# Designing a minibinder against HybE

The target is HybE, a [NiFe]-hydrogenase assembly chaperone from Alphaproteobacteria.

Target sequence: MTKASDFESAVCGAGERLANYYRTASDRMRELPVFNSRLDVEAVGFRPFGEYACGVLVAPWFMNLTICGAGRGALPPVSSGEAAQWRFPAGSASFVAADIEGFGLVHNCSLFSPMDEFADQAAARATATAVLDALFEEARVPTPEASGLDRRAMLFGTRRDARPSP

Starting binder sequence: MSLKELIRQVLKQMKYYVKFRYTDKDKEEVEEILEKIDEKMEDLDNTDDEEEMINILIEALNELREFRR

Folding the sequences together gives this model.
Amino acid sequence: MTKASDFESAVCGAGERLANYYRTASDRMRELPVFNSRLDVEAVGFRPFGEYACGVLVAPWFMNLTICGAGRGALPPVSSGEAAQWRFPAGSASFVAADIEGFGLVHNCSLFSPMDEFADQAAARATATAVLDALFEEARVPTPEASGLDRRAMLFGTRRDARPSP
Amino acid sequence: MSLKELIRQVLKQMKYYVKFRYTDKDKEEVEEILEKIDEKMEDLDNTDDEEEMINILIEALNELREFRR
């Protein structure tokens, strides 16, 4: 059956169209102090998510978990100043809506803003992949910390009052 | 897109990063930095000097770095 393959292609295509939008913006952003010149725009791990696409957009000035349309229906609207909640296997996360010129409505969850801690594209991609792996993993099965990065804190917030002193 | 609009988009991205990643912790600290970012966006709207626009962005980045410590 080619319809599932067609949808997976549409999902990947949506990710690439968003990446191309940000590549165009990247030319103007290159001279700003927020721009990490060691990074490029990349759509990472876009996959079907219900009737939508979900993946990570990496850019020299942000990393966003993104939900967008892929030809099977419009995203629900979000009231001004409010977040939409999306349920994933690992838990729920808050997203805000953005209207991308030439593309349409997307829902974004900011993972990093700015991108100072990333030394190269491979590091950014690995973090994006780890976030997606954690997000789509069942919550009750612990995952060993291979990179030392706290993936749950990245998705669901940090707990500053719980940190021990060195 | 103008320099002002590019910087405004970056400041909005930073605001959403702070607002929705730290909602359950240090409410007063979160509200303080959100207000500072809003002030930077207002300062941005009140200038036509590109050097000042870049300084506004630098100040916002420094505030965020201090918040993240």

Every structure here is predicted, and every binding outcome is inferred from those models rather than measured.

## Variant 1

Problem: In the binder, loop residue Lys25 grazes target Thr158 and Arg160, while Phe67 in helix 3 makes no consistent target contact. What do Lys25→Tyr and Phe67→Asp do?

Solution: Predicted affinity is lower, so the starting sequence remains the working design. Neither new residue engages the target, and the binder loses the Met1 hydrogen bond and Arg68 salt bridge, suggesting an indirect effect.

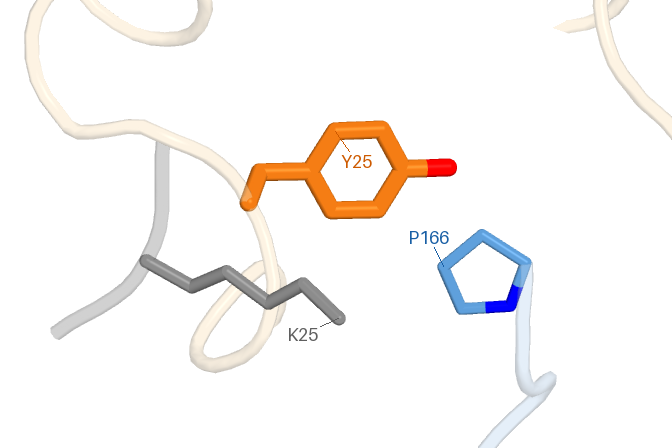
Lys25→Tyr and target Pro166, with the old binder overlaid on the new pose; old side chains are gray, new ones orange and target residues blue. Here and below, any dashes link polar atoms that lie close in one sampled model; the description keeps to bonds found in a majority of the models.

## Variant 2

Problem: Gln13 in binder helix 1 rests against target Phe62 and hydrogen-bonds to target Asn64 and Ser110. How does Gln13→Glu fare?

Solution: The edit is predicted to be neutral and is not kept. Glutamate retains only the Asn64 bond, so the other contacts may be dispensable.

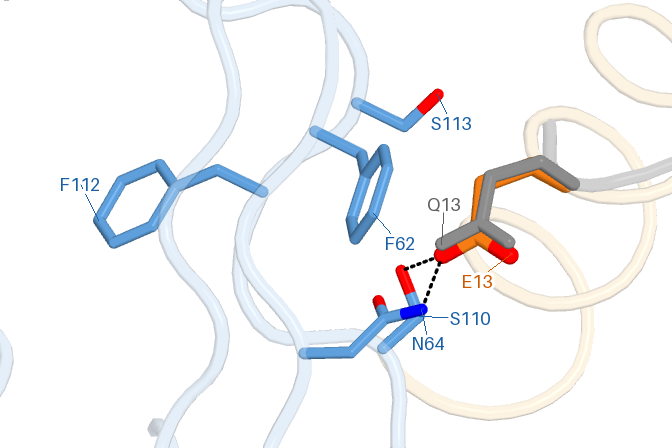
Gln13→Glu with target Phe62, Asn64 and Ser110.

## Variant 3

Problem: Leu61 in binder helix 3 nestles against target Pro33, Val34 and Pro114. What follows from Leu61→Trp?

Solution: The variant ranks worse and is dropped. Tryptophan meets the same residues, but the binder shifts. It gains contacts around target Tyr21 and Ala25 while losing others, including those with target Phe112 and Glu117. The ring is probably too bulky for the original fit.

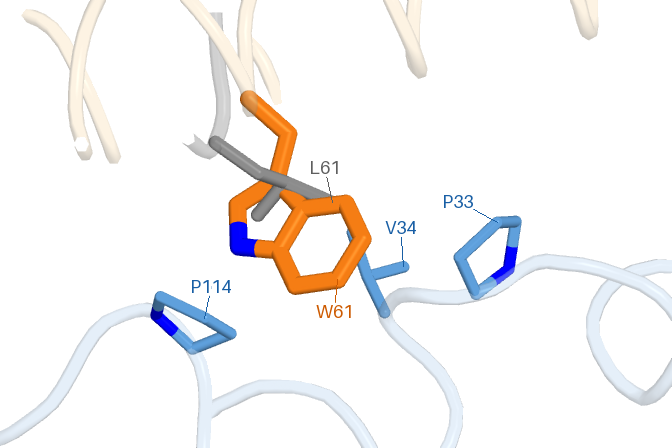
Leu61→Trp with target Pro33, Val34 and Pro114.

## Variant 4

Problem: Val10 in binder helix 1 contacts target Met29 and Val34, and binder Leu61 covers target Pro33, Val34 and Pro114. What happens with Val10→Pro and Leu61→Pro?

Solution: Predicted affinity is far lower, and both edits are discarded. The binder can no longer be placed reliably on the target. Proline lacks the backbone hydrogen-bond donor that helices use, so it may distort either interface helix.

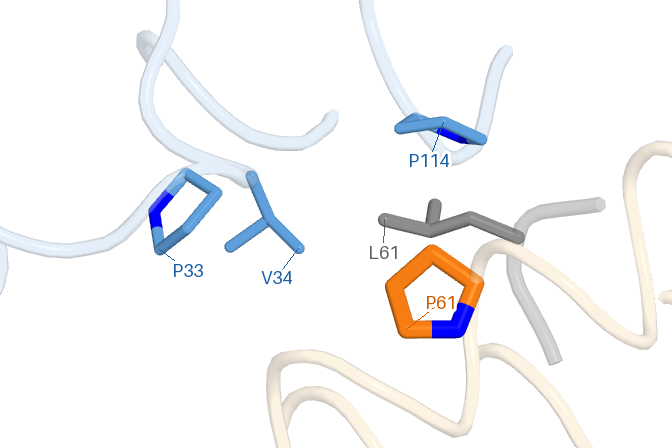
Leu61→Pro with target Pro33, Val34 and Pro114.

## Variant 5

Problem: Phe20 in binder helix 1 lies against target Ala83, Ser94 and Val96, while binder loop residue Thr23 has no regular target partner. How do Phe20→Ala and Thr23→His rank?

Solution: The pair ranks far better and enters the working design. Ala20 only brushes target Ser110, as His23 does target Phe156, so new contacts hardly explain the gain. Removing a bulky ring may let the helix settle, but neither edit is tested alone.

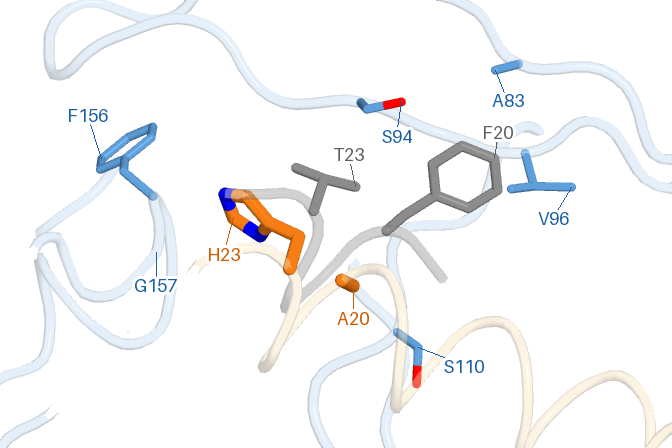
Phe20→Ala and Thr23→His with target Ala83, Ser94, Val96, Ser110 and Phe156.

## Variant 6

Problem: Binder loop residue Asp26 makes no lasting target contact, and Ile54 in helix 3 skims target Leu32 and Pro33. What is the effect of Asp26→Asn with Ile54→Trp?

Solution: The edits are predicted to diminish binding sharply and are set aside. Trp54 lies against target Glu31, Leu32 and Pro33, while Asn26 stays unengaged. The added contact leaves the decline unexplained, though crowding or the lost loop charge could contribute.

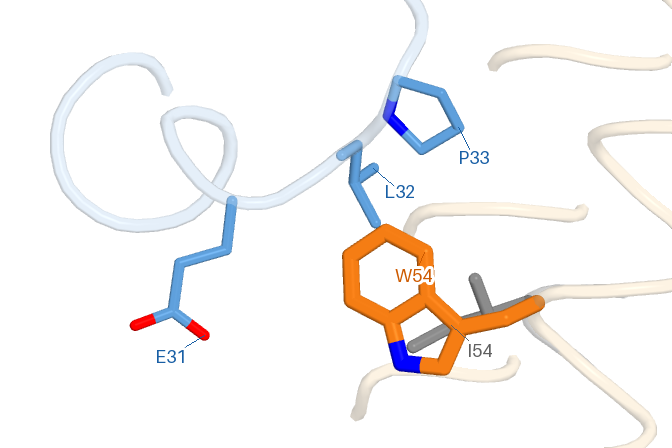
Ile54→Trp with target Glu31, Leu32 and Pro33.

## Variant 7

Problem: In binder helix 1, Tyr17 covers target Leu111, Phe112 and Ser113. Its neighbor Arg21 hydrogen-bonds to the target backbone at Ser110, Met154 and Leu155, and leans on Leu111 and Leu155. What do Tyr17→Ser and Arg21→Asn do?

Solution: Predicted affinity is lower, so the working design stands. Ser17 keeps only the Ser113 contact, and Asn21 only the Ser110 bond. These shorter side chains probably cannot span the same surface.

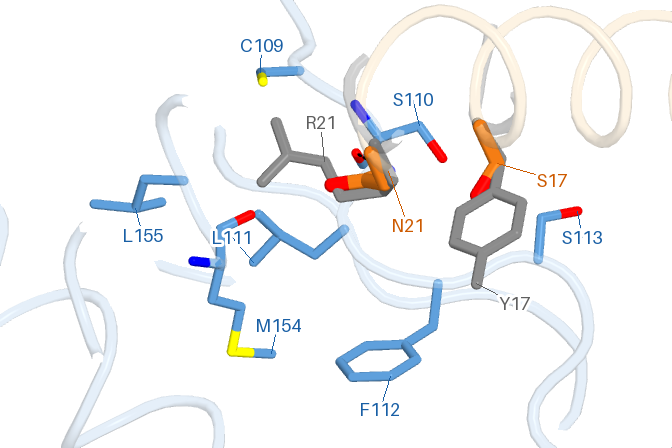
Tyr17→Ser and Arg21→Asn with target Ser110 through Ser113, Met154 and Leu155.

## Variant 8

Problem: The backbone of binder Met1 hydrogen-bonds to target Arg28, and Arg68 in binder helix 3 forms a salt bridge with target Glu117. How do Met1→Leu and Arg68→Leu fare?

Solution: This combination is predicted to be strongly deleterious and is dropped. Leu1 preserves the backbone bond, but Leu68 merely grazes target Pro114. The lost charge pair is a plausible cause, although its effect is not isolated.

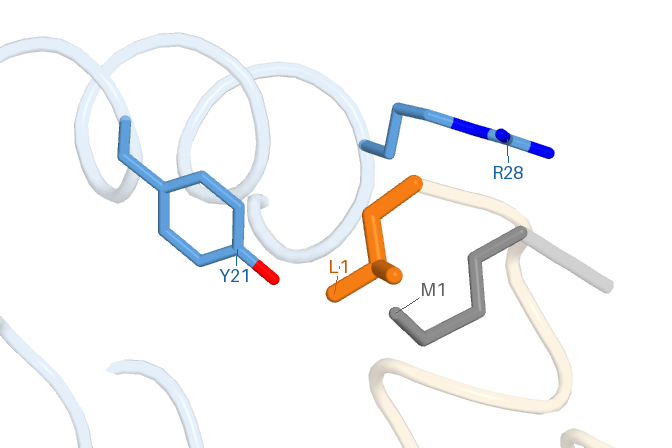
Met1→Leu with target Tyr21 and Arg28.

## Variant 9

Problem: Glu29 in binder helix 2 has no persistent target contact. What does Glu29→Asp do?

Solution: Predicted affinity is about the same, and Glu29 stays. Aspartate is equally unengaged and carries the same charge, which probably explains the indifference.

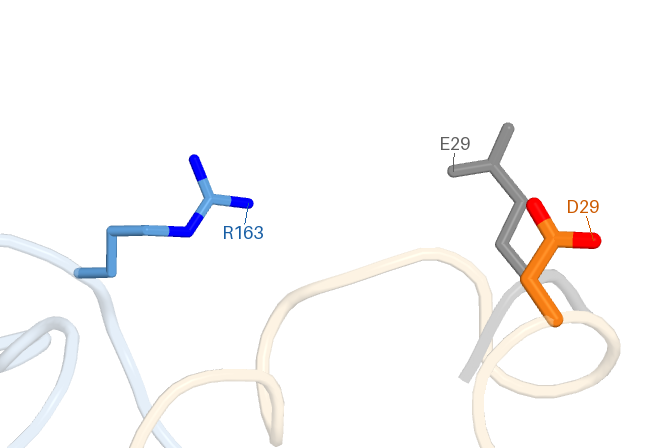
Glu29→Asp with target Arg163.

## Variant 10

Problem: Binder Met1 bonds through its backbone to target Arg28, while Leu64 in binder helix 3 lightly meets target Ser113 and Pro114. What follows from Met1→Gln and Leu64→Phe?

Solution: The variant ranks worse and is not kept. Phe64 rests on target Pro114, but Gln1 loses the hydrogen bond and only skims target Tyr21 and Arg28. Either a looser terminus or extra bulk in helix 3 could be responsible.

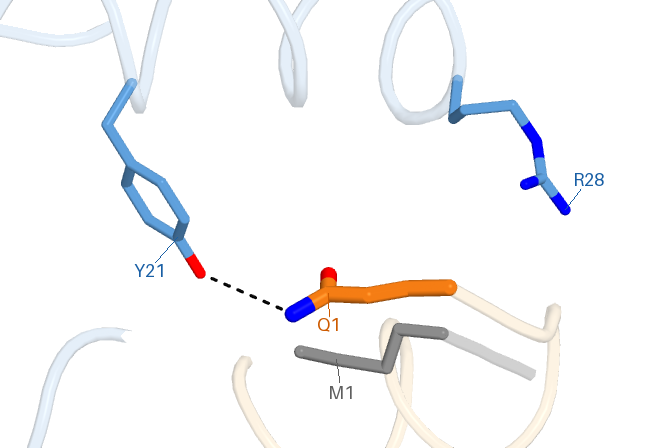
Met1→Gln with target Tyr21 and Arg28.

## Variant 11

Problem: Leu6 in binder helix 1 sits against target Arg28 and Met29. How does Leu6→Phe rank?

Solution: The edit is predicted to boost binding and joins the working design. Phe6 reaches target Ser26, Met29, Leu32 and Trp61, and binder Met1 gains contact with target Ala25. The aromatic ring appears to fill this largely hydrophobic patch more completely than leucine.

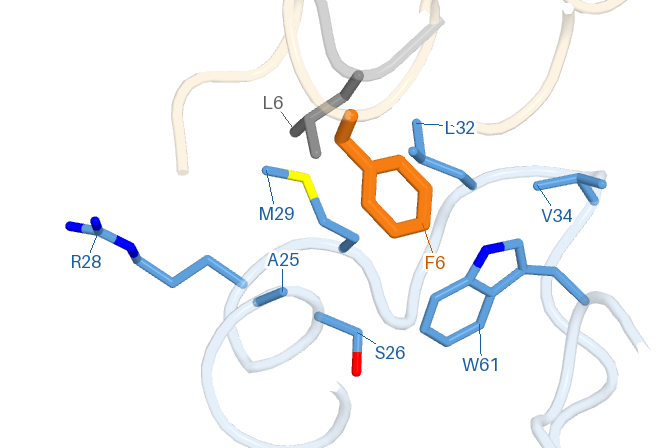
Leu6→Phe with target Ser26, Arg28, Met29, Leu32 and Trp61.

## Variant 12

Problem: Binder Gln13 now touches target Phe62 and hydrogen-bonds to target Asn64, while binder Leu61 meets target Pro33, Val34 and Pro114. What happens with Gln13→Glu and Leu61→Ile?

Solution: Predicted affinity is lower, leaving the working design unchanged. Glu13 keeps only the Asn64 bond, Ile61 loses Pro114, and binder Leu57 parts from target Leu32. Because Gln13→Glu alone is neutral in variant 2, isoleucine's different branching is the likelier cause.

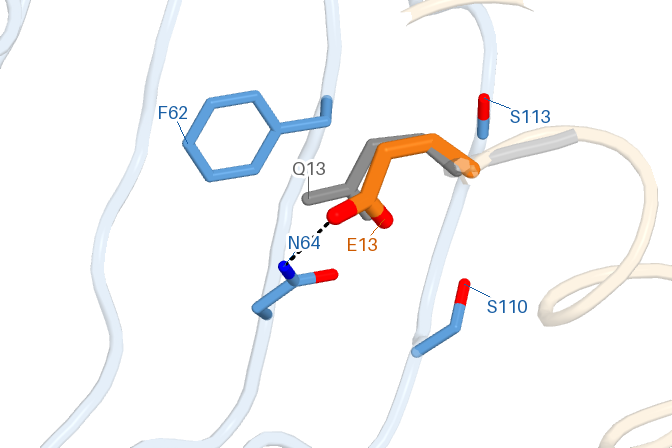
Gln13→Glu with target Phe62, Asn64, Ser110 and Ser113.

## Variant 13

Problem: Met14 in binder helix 1 brushes target Ser113, and binder loop residue Asp24 has no stable target partner. What do Met14→Leu and Asp24→Ala do?

Solution: The pair ranks far worse and is discarded. No dependable binding arrangement emerges. The sparse original contacts do not explain this, so the binder's own structure may be affected.

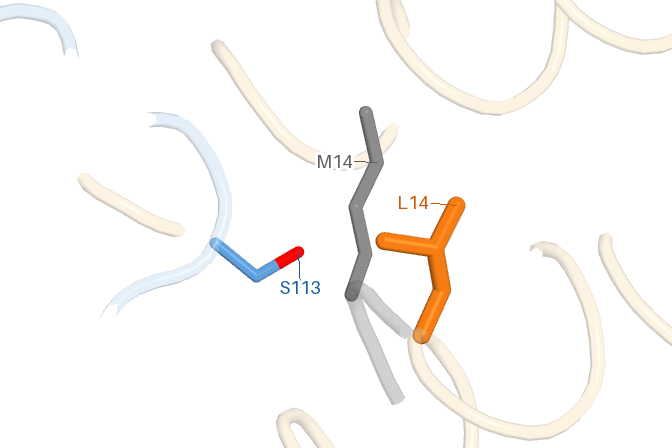
Met14→Leu with target Ser113.

## Variant 14

Problem: In binder helix 1, Tyr16 rests on target Val96, and Arg21 now only grazes target Leu111 and Met154. How do Tyr16→Leu and Arg21→His fare?

Solution: They are predicted to be deleterious and are not kept. Leu16 still meets Val96, His21 skims target Ser110 and Leu111, and binder Phe6 gains target Val34. These contacts offer no clear reason for the decline.

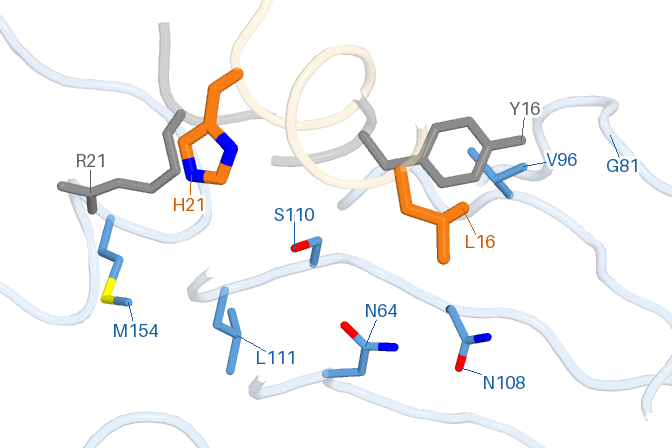
Tyr16→Leu and Arg21→His with target Val96, Ser110, Leu111 and Met154.

## Variant 15

Problem: Binder Met14 makes glancing contact with target Ser113. What does Met14→Leu do alone?

Solution: It ranks about the same, so Met14 stays. Leucine sits more firmly against Ser113 without predicted benefit. This points to Asp24→Ala, alone or in combination, as the trouble in variant 13, perhaps because aspartate stabilizes the binder's loop.

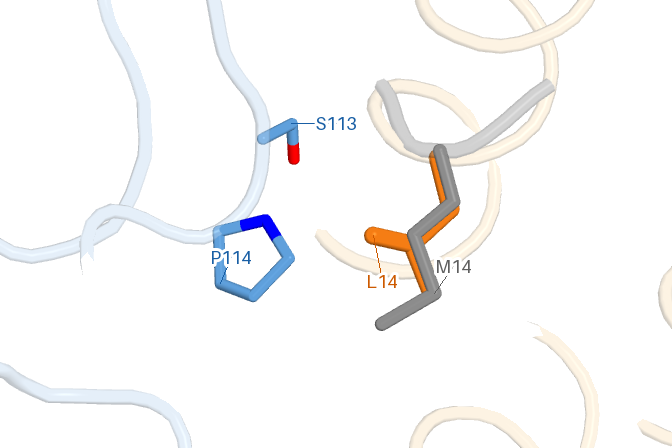
Met14→Leu with target Ser113 and Pro114.

## Variant 16

Problem: In binder helix 1, Val10 now lies against target Trp61, while Gln13 contacts target Phe62 and Asn64. What is the effect of Val10→Ala with Gln13→Glu?

Solution: Predicted affinity is higher, and both edits enter the working design. Ala10 only brushes target Trp61 and Ser113, while Glu13 retains both partners. Binder Gln9 gains a hydrogen bond to target Trp61, and binder Phe6 reaches target Val34. Given the neutral result in variant 2, alanine may be making room for its neighbors, though it is never tested alone.

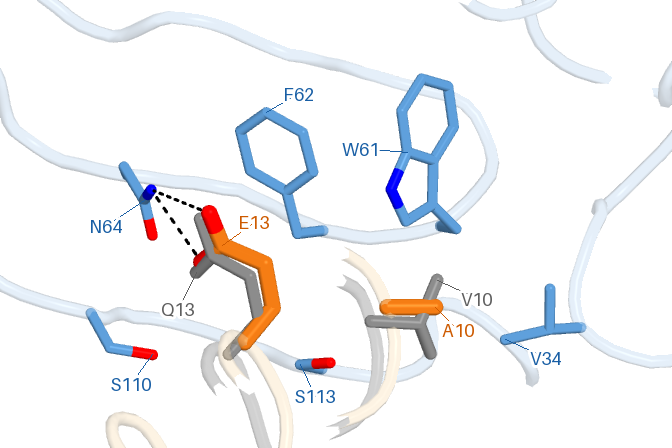
Val10→Ala and Gln13→Glu with target Val34, Trp61, Phe62 and Asn64.

## What HybE wants from a binder

Variant 16 is the best overall and ranks far better than the start. It carries Leu6→Phe, Val10→Ala, Gln13→Glu, Phe20→Ala and Thr23→His, and its interface is predicted with confidence.

Final binder sequence: MSLKEFIRQALKEMKYYVKARYHDKDKEEVEEILEKIDEKMEDLDNTDDEEEMINILIEALNELREFRR

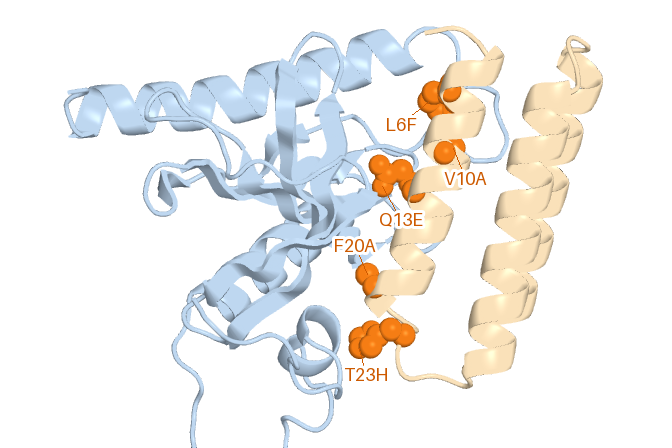
The final complex, with the target pale blue, the binder pale orange and side chains that differ from the start as orange spheres.

Along binder helix 1, the predictions favor phenylalanine at position 6 against target Met29, Leu32, Val34 and Trp61. They also favor hydrogen-bonding side chains at positions 9 and 13, facing target Trp61 and Asn64. Tyr16, Tyr17 and Arg21 appear worth keeping to cover target Val96 and Ser110 through Ser113. Alanine at positions 10 and 20 and histidine at 23 are favored too, though only on the evidence of paired edits.

Along helix 3, the favored designs set aliphatic Ile54, Leu57, Ile58 and Leu61 against the target's Leu32–Val34 loop, while binder Arg65 and Arg68 pair with target Asp116 and Glu117.

The predictions argue against tryptophan at binder position 61. Paired edits also counsel against isoleucine there, tryptophan at 54, prolines within the interface helices, and removing Arg68 or the loop's Asp24.